# Mutating a minibinder against ATP synthase subunit alpha

A lone tyrosine marks this binding site on ATP synthase subunit alpha, lying in a loop beside a set of helices that carry both hydrophobic and charged side chains. All structures and binding effects described here were predicted by computation; none was measured.

Target sequence: MNWLAFSQFASDLDEATRKQLSHGQKVTELLKQKQYAPMSVAQQGLVLFAAERGYLEDVELAKIGSFEAALLAYVDRDHAPLMQEINQTGGYNDEIEGKLKGILDSFKATQSW

Starting binder, 79 residues: HYTLRERLDAKIERMPPKQRFIGYVFLRAISGDDGEDVFDEDEIKAYLKEAEENSDPEAMKAFEALKEVLSEDDDDDDD

Predicted complex (target, then binder):
Amino acid sequence: MNWLAFSQFASDLDEATRKQLSHGQKVTELLKQKQYAPMSVAQQGLVLFAAERGYLEDVELAKIGSFEAALLAYVDRDHAPLMQEINQTGGYNDEIEGKLKGILDSFKATQSW
Amino acid sequence: HYTLRERLDAKIERMPPKQRFIGYVFLRAISGDDGEDVFDEDEIKAYLKEAEENSDPEAMKAFEALKEVLSEDDDDDDD
């Protein structure tokens, strides 16, 4: 018996696995976007945070690249001090987490991608 | 034996401070909010490879360190 046959007995895990696969496809698409400038610590972390917290659930797979580009432009334009702080300190705590949530909520409420 | 999450956390604490943001966000991403698996193993490896290629040098070093932890636990010879 191989691992593929073993996994077929976990039907409840199959549903969770399908959700995780859809999520992973969108994260992978985020990473396939080539940037003219390489992404910084804060930029990479923000994009991954958006994916982890479900902000991509309502973003079509074909739009993931434009979402990423618009998000990064938005934060670099309107939230540069936070991005610099993250790049300089690398800190992650409840305060930073709350600020990132606020930024993502504001981005999705006010911007287009 | 330490879990992948425990080994990642220990590695991240030893990273230079500027790299730790990526490490902690990545750790949360692969663990979900409360221990749900967000990625499968193949997607994690592909993610780290692609993220490293799209990163400035500081972010690249963070992703390299995370890849190192994953390969430490891999009994396969395909790294």

Each variant was made from the baseline, the best design up to that point, and all mutations were in the binder.

1. Glu43Leu/Asp56Asn/Ala59Met was predicted to make a far looser binder than the starting design. Loop residue 56 exchanged its backbone hydrogen bond with target Met39 for a bond to target Gln44, while residue 59, in helix 4, left target Val41 for Leu31 and Gln44. The whole binder shifted, perhaps to accommodate the methionine.

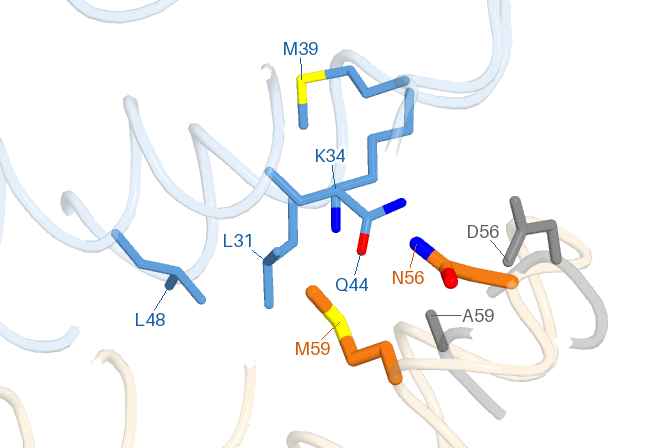
Asp56Asn/Ala59Met near target Leu31, Met39 and Gln44 (blue), with old side chains in gray, new ones in orange and the old binder laid onto the new pose. Throughout, dashed lines are the polar contacts of just the one model drawn; some don't hold up in repeat predictions, and the text doesn't count them.

2. The Val25Ala/Glu43Arg/Ala59Asp variant engaged the target far less strongly in the model and had no reliable placement. Val25, in helix 2, had rested against target Leu48, Phe49 and Tyr92. Alanine would cover less of that patch, and Asp59 would bring a charge to the target's nonpolar Val41.

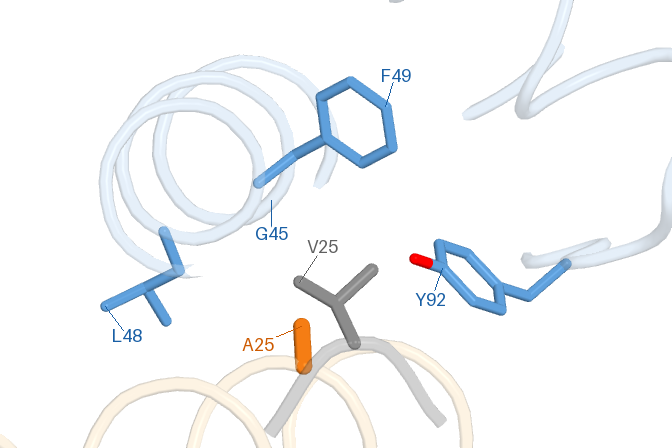
Val25Ala beside target Leu48, Phe49 and Tyr92.

3. With Val25Lys/Gly32Ala/Asp33Gly, the complex was predicted to form more readily, and this variant became the baseline. Lys25 kept valine's three partners and added a salt bridge to target Glu52, despite the like charge of target Arg53 nearby. Ala32 also reached Glu52, while residue 33 still had no steady contact. Lysine's hydrocarbon stem and charged tip plausibly suited this mixed surface, although no mutation was tested alone.

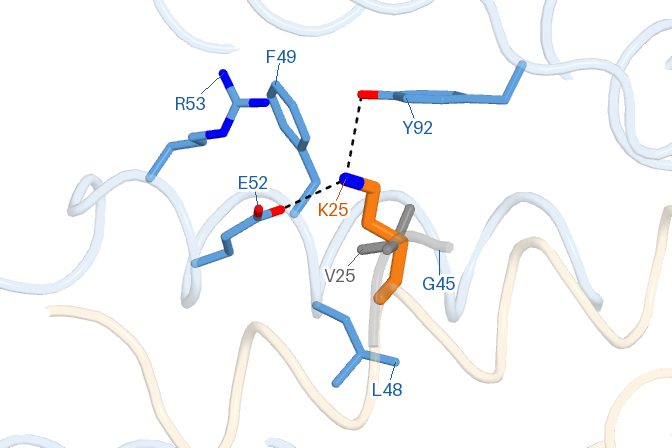
Val25Lys among target Leu48, Phe49, Glu52, Arg53 and Tyr92.

4. Asp34Gln/Asn54Asp/Asp56Tyr was expected to loosen binding greatly relative to the new baseline, and gave no dependable structure. Asn54 and Asp56 had both made backbone hydrogen bonds with target Met39. A relocated charge and a bulky ring may have distorted their loop.

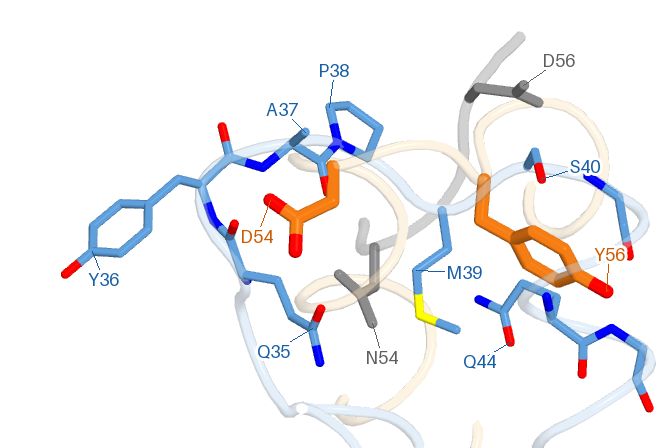
Asn54Asp/Asp56Tyr laid onto the earlier pose, near target Pro38, Met39 and Ser40.

5. The Lys18Ser/Arg28His/Ile30Leu variant was computed to engage less strongly than the baseline. In helix 2, Lys18 had touched target Val41, Gln88 and Gly90 and hydrogen-bonded to the backbone of Asn87; serine scarcely reached this region. His28 replaced arginine's salt bridge to target Glu52 with a hydrogen bond. Either loss could have mattered.

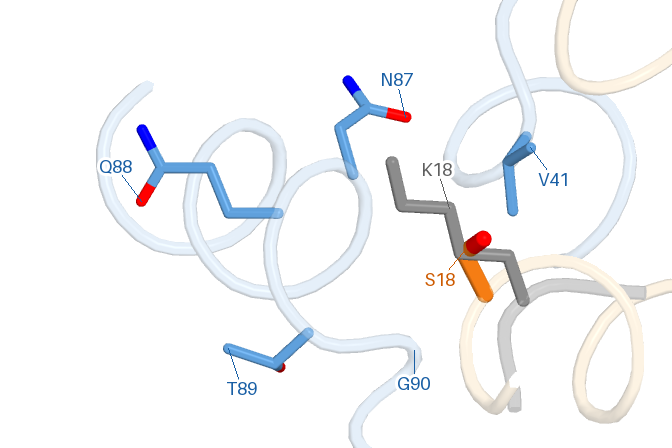
Lys18Ser beside target Val41, Asn87, Gln88 and Gly90.

6. With Lys18Ala/Val38Ile/Glu43Asp, the modelled complex formed less readily. Ala18 retained only target Val41, Ile38 drew back from target Gln20, and residue 43 remained off the interface. Both variants that shortened Lys18 had thus lost ground, suggesting that its reach was useful.

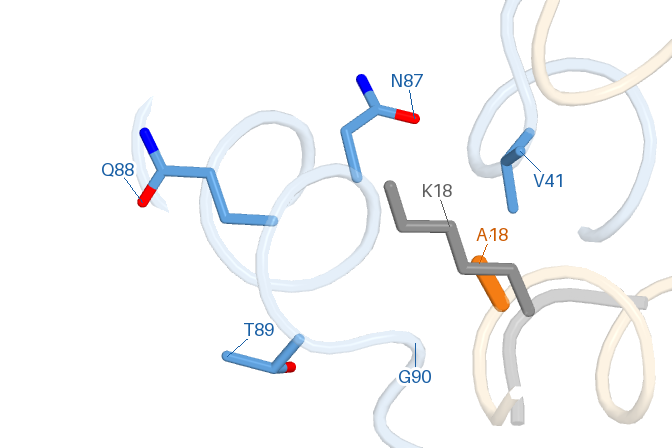
Lys18Ala beside target Val41, Asn87, Gln88 and Gly90.

7. Tyr47Gln/Glu58Trp/Ala59His was predicted to make a much looser binder, with no settled position on the target. Tyr47, in helix 3, had covered target Val27, Thr28 and Leu31, which glutamine would do less well. The two new rings in helix 4 may also have crowded target Val41.

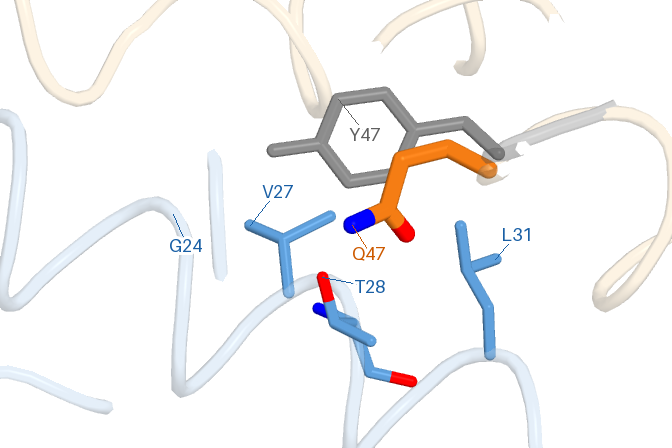
Tyr47Gln laid onto the earlier pose, facing target Val27, Thr28 and Leu31.

8. The Asp34Arg/Glu50Asp/Glu58Asp variant engaged far less strongly in the calculation. Arg34 gained contact with target Gln20, and residue 50 stayed against target Leu31 and Lys32. Elsewhere, binder Asn54 and Asp56 lost their packing with target Met39, as did Ala59 with target Val41. These modest changes did not readily explain so large a decline.

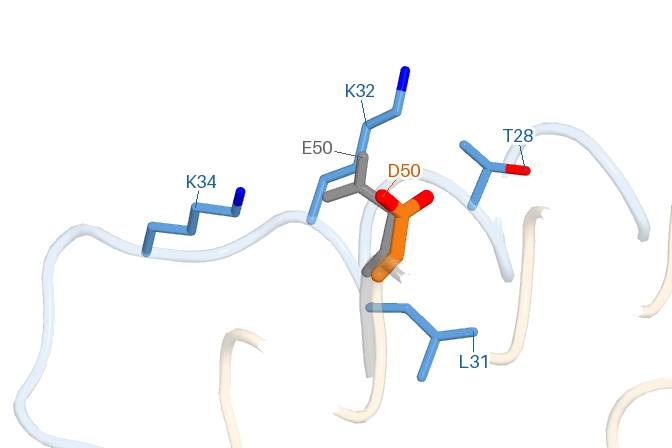
Glu50Asp near target Leu31, Lys32 and Lys34.

9. With Pro17Ser/Ala51Asn/Asp56Tyr, the complex was expected to form far less readily, and its geometry was uncertain. Binder Pro17 and Ala51 had only grazed the target, whereas Asp56 had lain against target Met39 and Ser40. Tyr56 was again a possible cause, though never isolated.

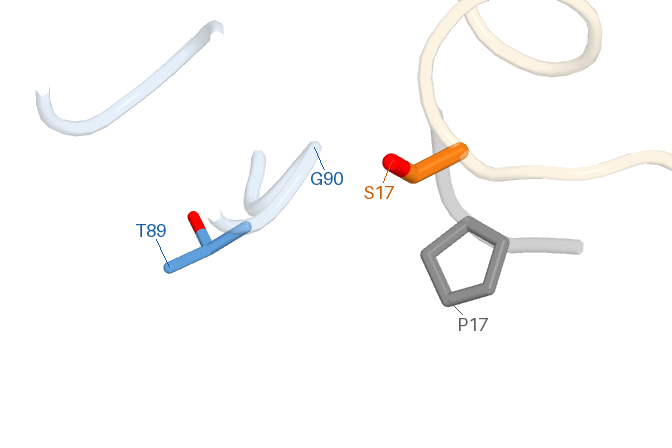
Pro17Ser laid onto the earlier pose, beside target Thr89 and Gly90.

10. Phe26Ser/Tyr47Lys/Glu50Asp greatly weakened predicted binding and left no credible arrangement. All three original residues had bordered target Leu31, Phe26 only lightly. Replacing two aromatic rings with polar side chains probably stripped hydrophobic cover from that leucine.

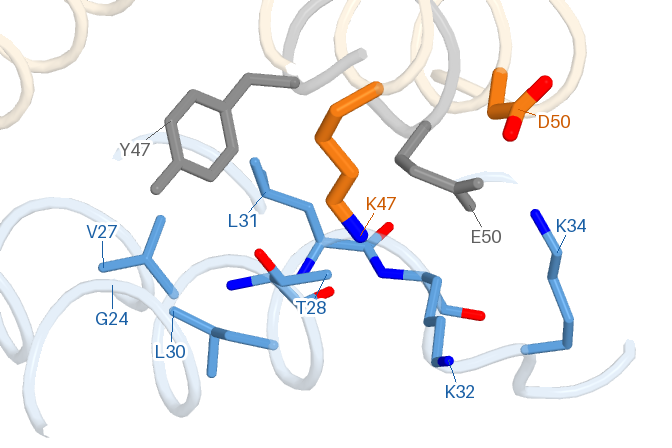
Tyr47Lys/Glu50Asp laid onto the earlier pose, near target Val27, Leu31 and Lys32.

11. The Arg28Tyr/Glu50Gln/Ser55Ile variant was computed to engage far less strongly and could not be placed reliably. Tyrosine could not reproduce the salt bridge from Arg28 to target Glu52, and isoleucine lacked the hydroxyl of Ser55, which had hydrogen-bonded to target Gln44. Both changes may have contributed.

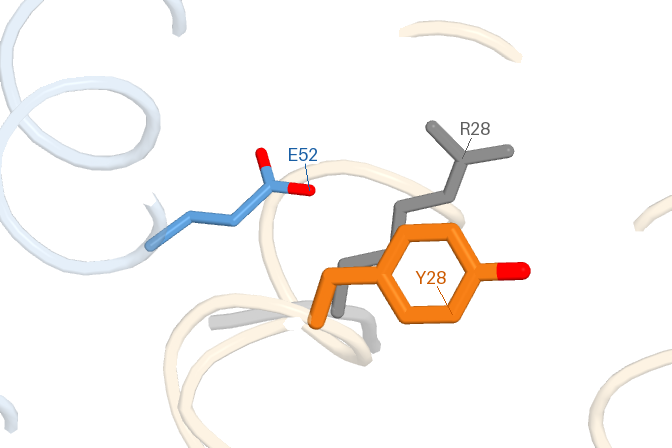
Arg28Tyr beside target Glu52.

12. With Glu43Gly/Glu53Thr/Ser55Gln, the modelled complex formed far less readily and had no well-defined structure. Of the three original residues, only Ser55 had made a firm contact, its bond to target Gln44. Glutamine may have been too long there, and glycine may have destabilized helix 3.

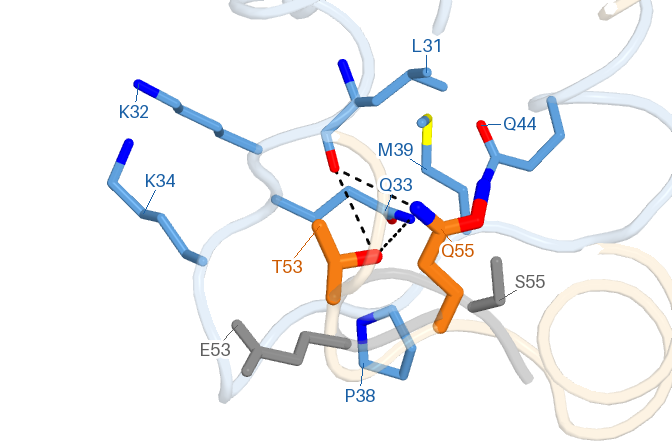
Glu53Thr/Ser55Gln near target Lys34, Met39 and Gln44.

13. Ala29Ile/Ile30Val/Phe39Gln was expected to make a far looser binder, of uncertain orientation. Ala29, in helix 2, had sat against target Leu48 while its backbone hydrogen-bonded to target His23. So close an approach may have left no room for isoleucine. The other two positions had made only glancing contacts.

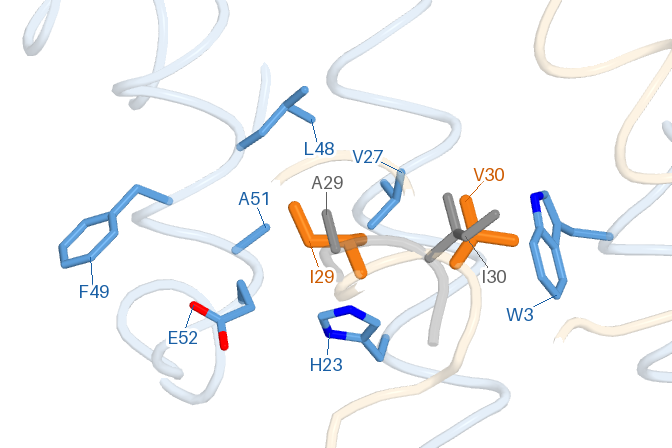
Ala29Ile/Ile30Val near target His23, Val27 and Leu48.

14. The Phe21Gln/Asp34His/Asp56Ile variant was predicted to engage much less strongly, with no convincing fit. Phe21, in helix 2, had nestled among target Val41, Gly45, Ile86 and Tyr92, a largely nonpolar site that would probably suit glutamine poorly. Ile56 may also have disturbed the loop beside target Met39.

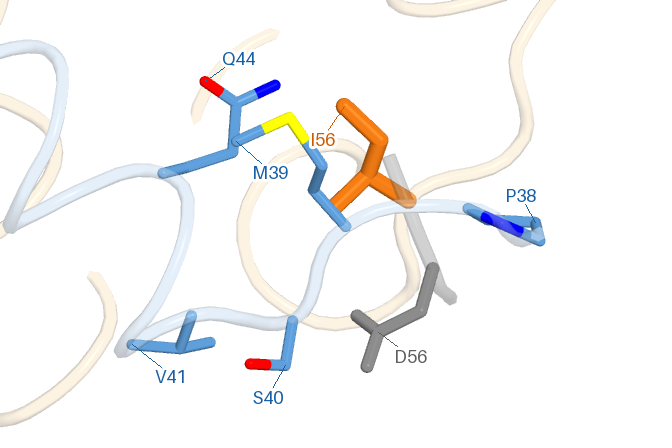
Asp56Ile laid onto the earlier pose, beside target Met39, Ser40 and Val41.

15. With Arg28Gln/Asn54Met/Ala59Ile, the complex was computed to form far less readily, and no trustworthy structure emerged. The mutations removed the charge paired with target Glu52, replaced a loop residue bonded to target Gln33 and Met39, and added bulk against target Val41. Any of these could have been responsible.

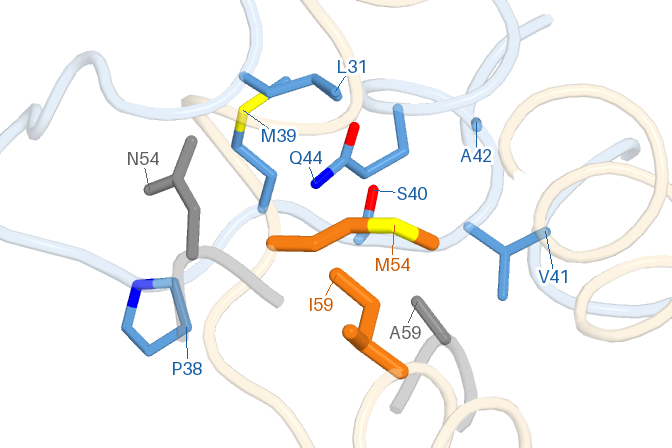
Asn54Met/Ala59Ile laid onto the earlier pose, near target Met39, Val41 and Gln44.

16. Ile22Leu/Glu50Ile/Asp56Asn was predicted to make a tighter binder, which became the baseline. Leu22, in helix 2, kept contact with target Gln44 and added Val41. Ile50 met target Leu31 and Lys32 as glutamate had, but with a nonpolar side chain, and binder Phe26 and Ala51 also closed onto Leu31. Asn56 hydrogen-bonded to the backbone of target Met39, while Asn54 left that residue and gained target Gln35. Better hydrophobic packing was a plausible explanation; Asp56Asn had also occurred in the unsuccessful first variant, so its own effect remained unclear.

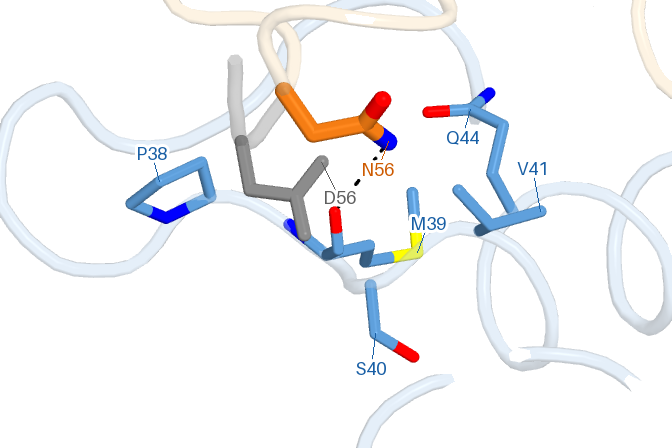
Asp56Asn beside target Met39, Ser40 and Gln44.

17. The Asp34Tyr/Glu43Leu/Glu58Asp variant engaged less strongly than the new baseline in the model. Tyr34 only brushed target Gln20 and Gly24, and Leu43 found no steady partner. The shorter Asp58 lost most of glutamate's contact with target Val41, and binder Phe26 slipped off target Leu31, which together may account for the decline.

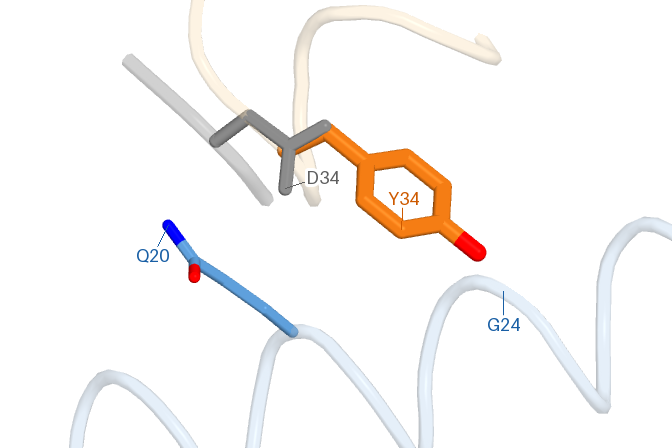
Asp34Tyr near target Gln20 and Gly24.

The best design was variant 16, which combined Val25Lys/Gly32Ala/Asp33Gly with Ile22Leu/Glu50Ile/Asp56Asn. Its interface was modelled with confidence, and its predicted binding was far better than that of the starting design.

Final sequence: HYTLRERLDAKIERMPPKQRFLGYKFLRAISAGDGEDVFDEDEIKAYLKIAEENSNPEAMKAFEALKEVLSEDDDDDDD

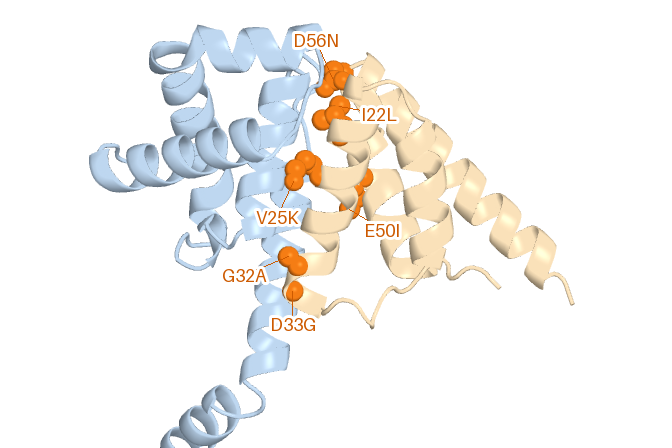
The final complex, with the target in pale blue, the binder in pale orange and side chains that differ from the start as orange spheres.

The predictions favored a binder that covered this target's hydrophobic patches and paired with the polar groups at their edges. On helix 2, that meant an aromatic residue at 21 against target Ile86 and Tyr92, leucine at 22 against target Val41, and small residues at 29 and 32. It also meant long, positive side chains: Lys18 reaching the backbone of target Asn87, and Lys25 and Arg28 meeting target Glu52. On helix 3, Tyr47 and Ile50 supplied nonpolar cover for target Leu31, and in the following loop, compact polar residues at 54 and 56 bonded to the target backbone.

The predictions disfavored variants that shortened binder Lys18 or Glu58, removed the ring at 21 or 47, neutralized Arg28, put bulky side chains at 54 to 56, or enlarged Ala29 or Ala59. Because mutations always came in threes, each of these preferences remained an inference.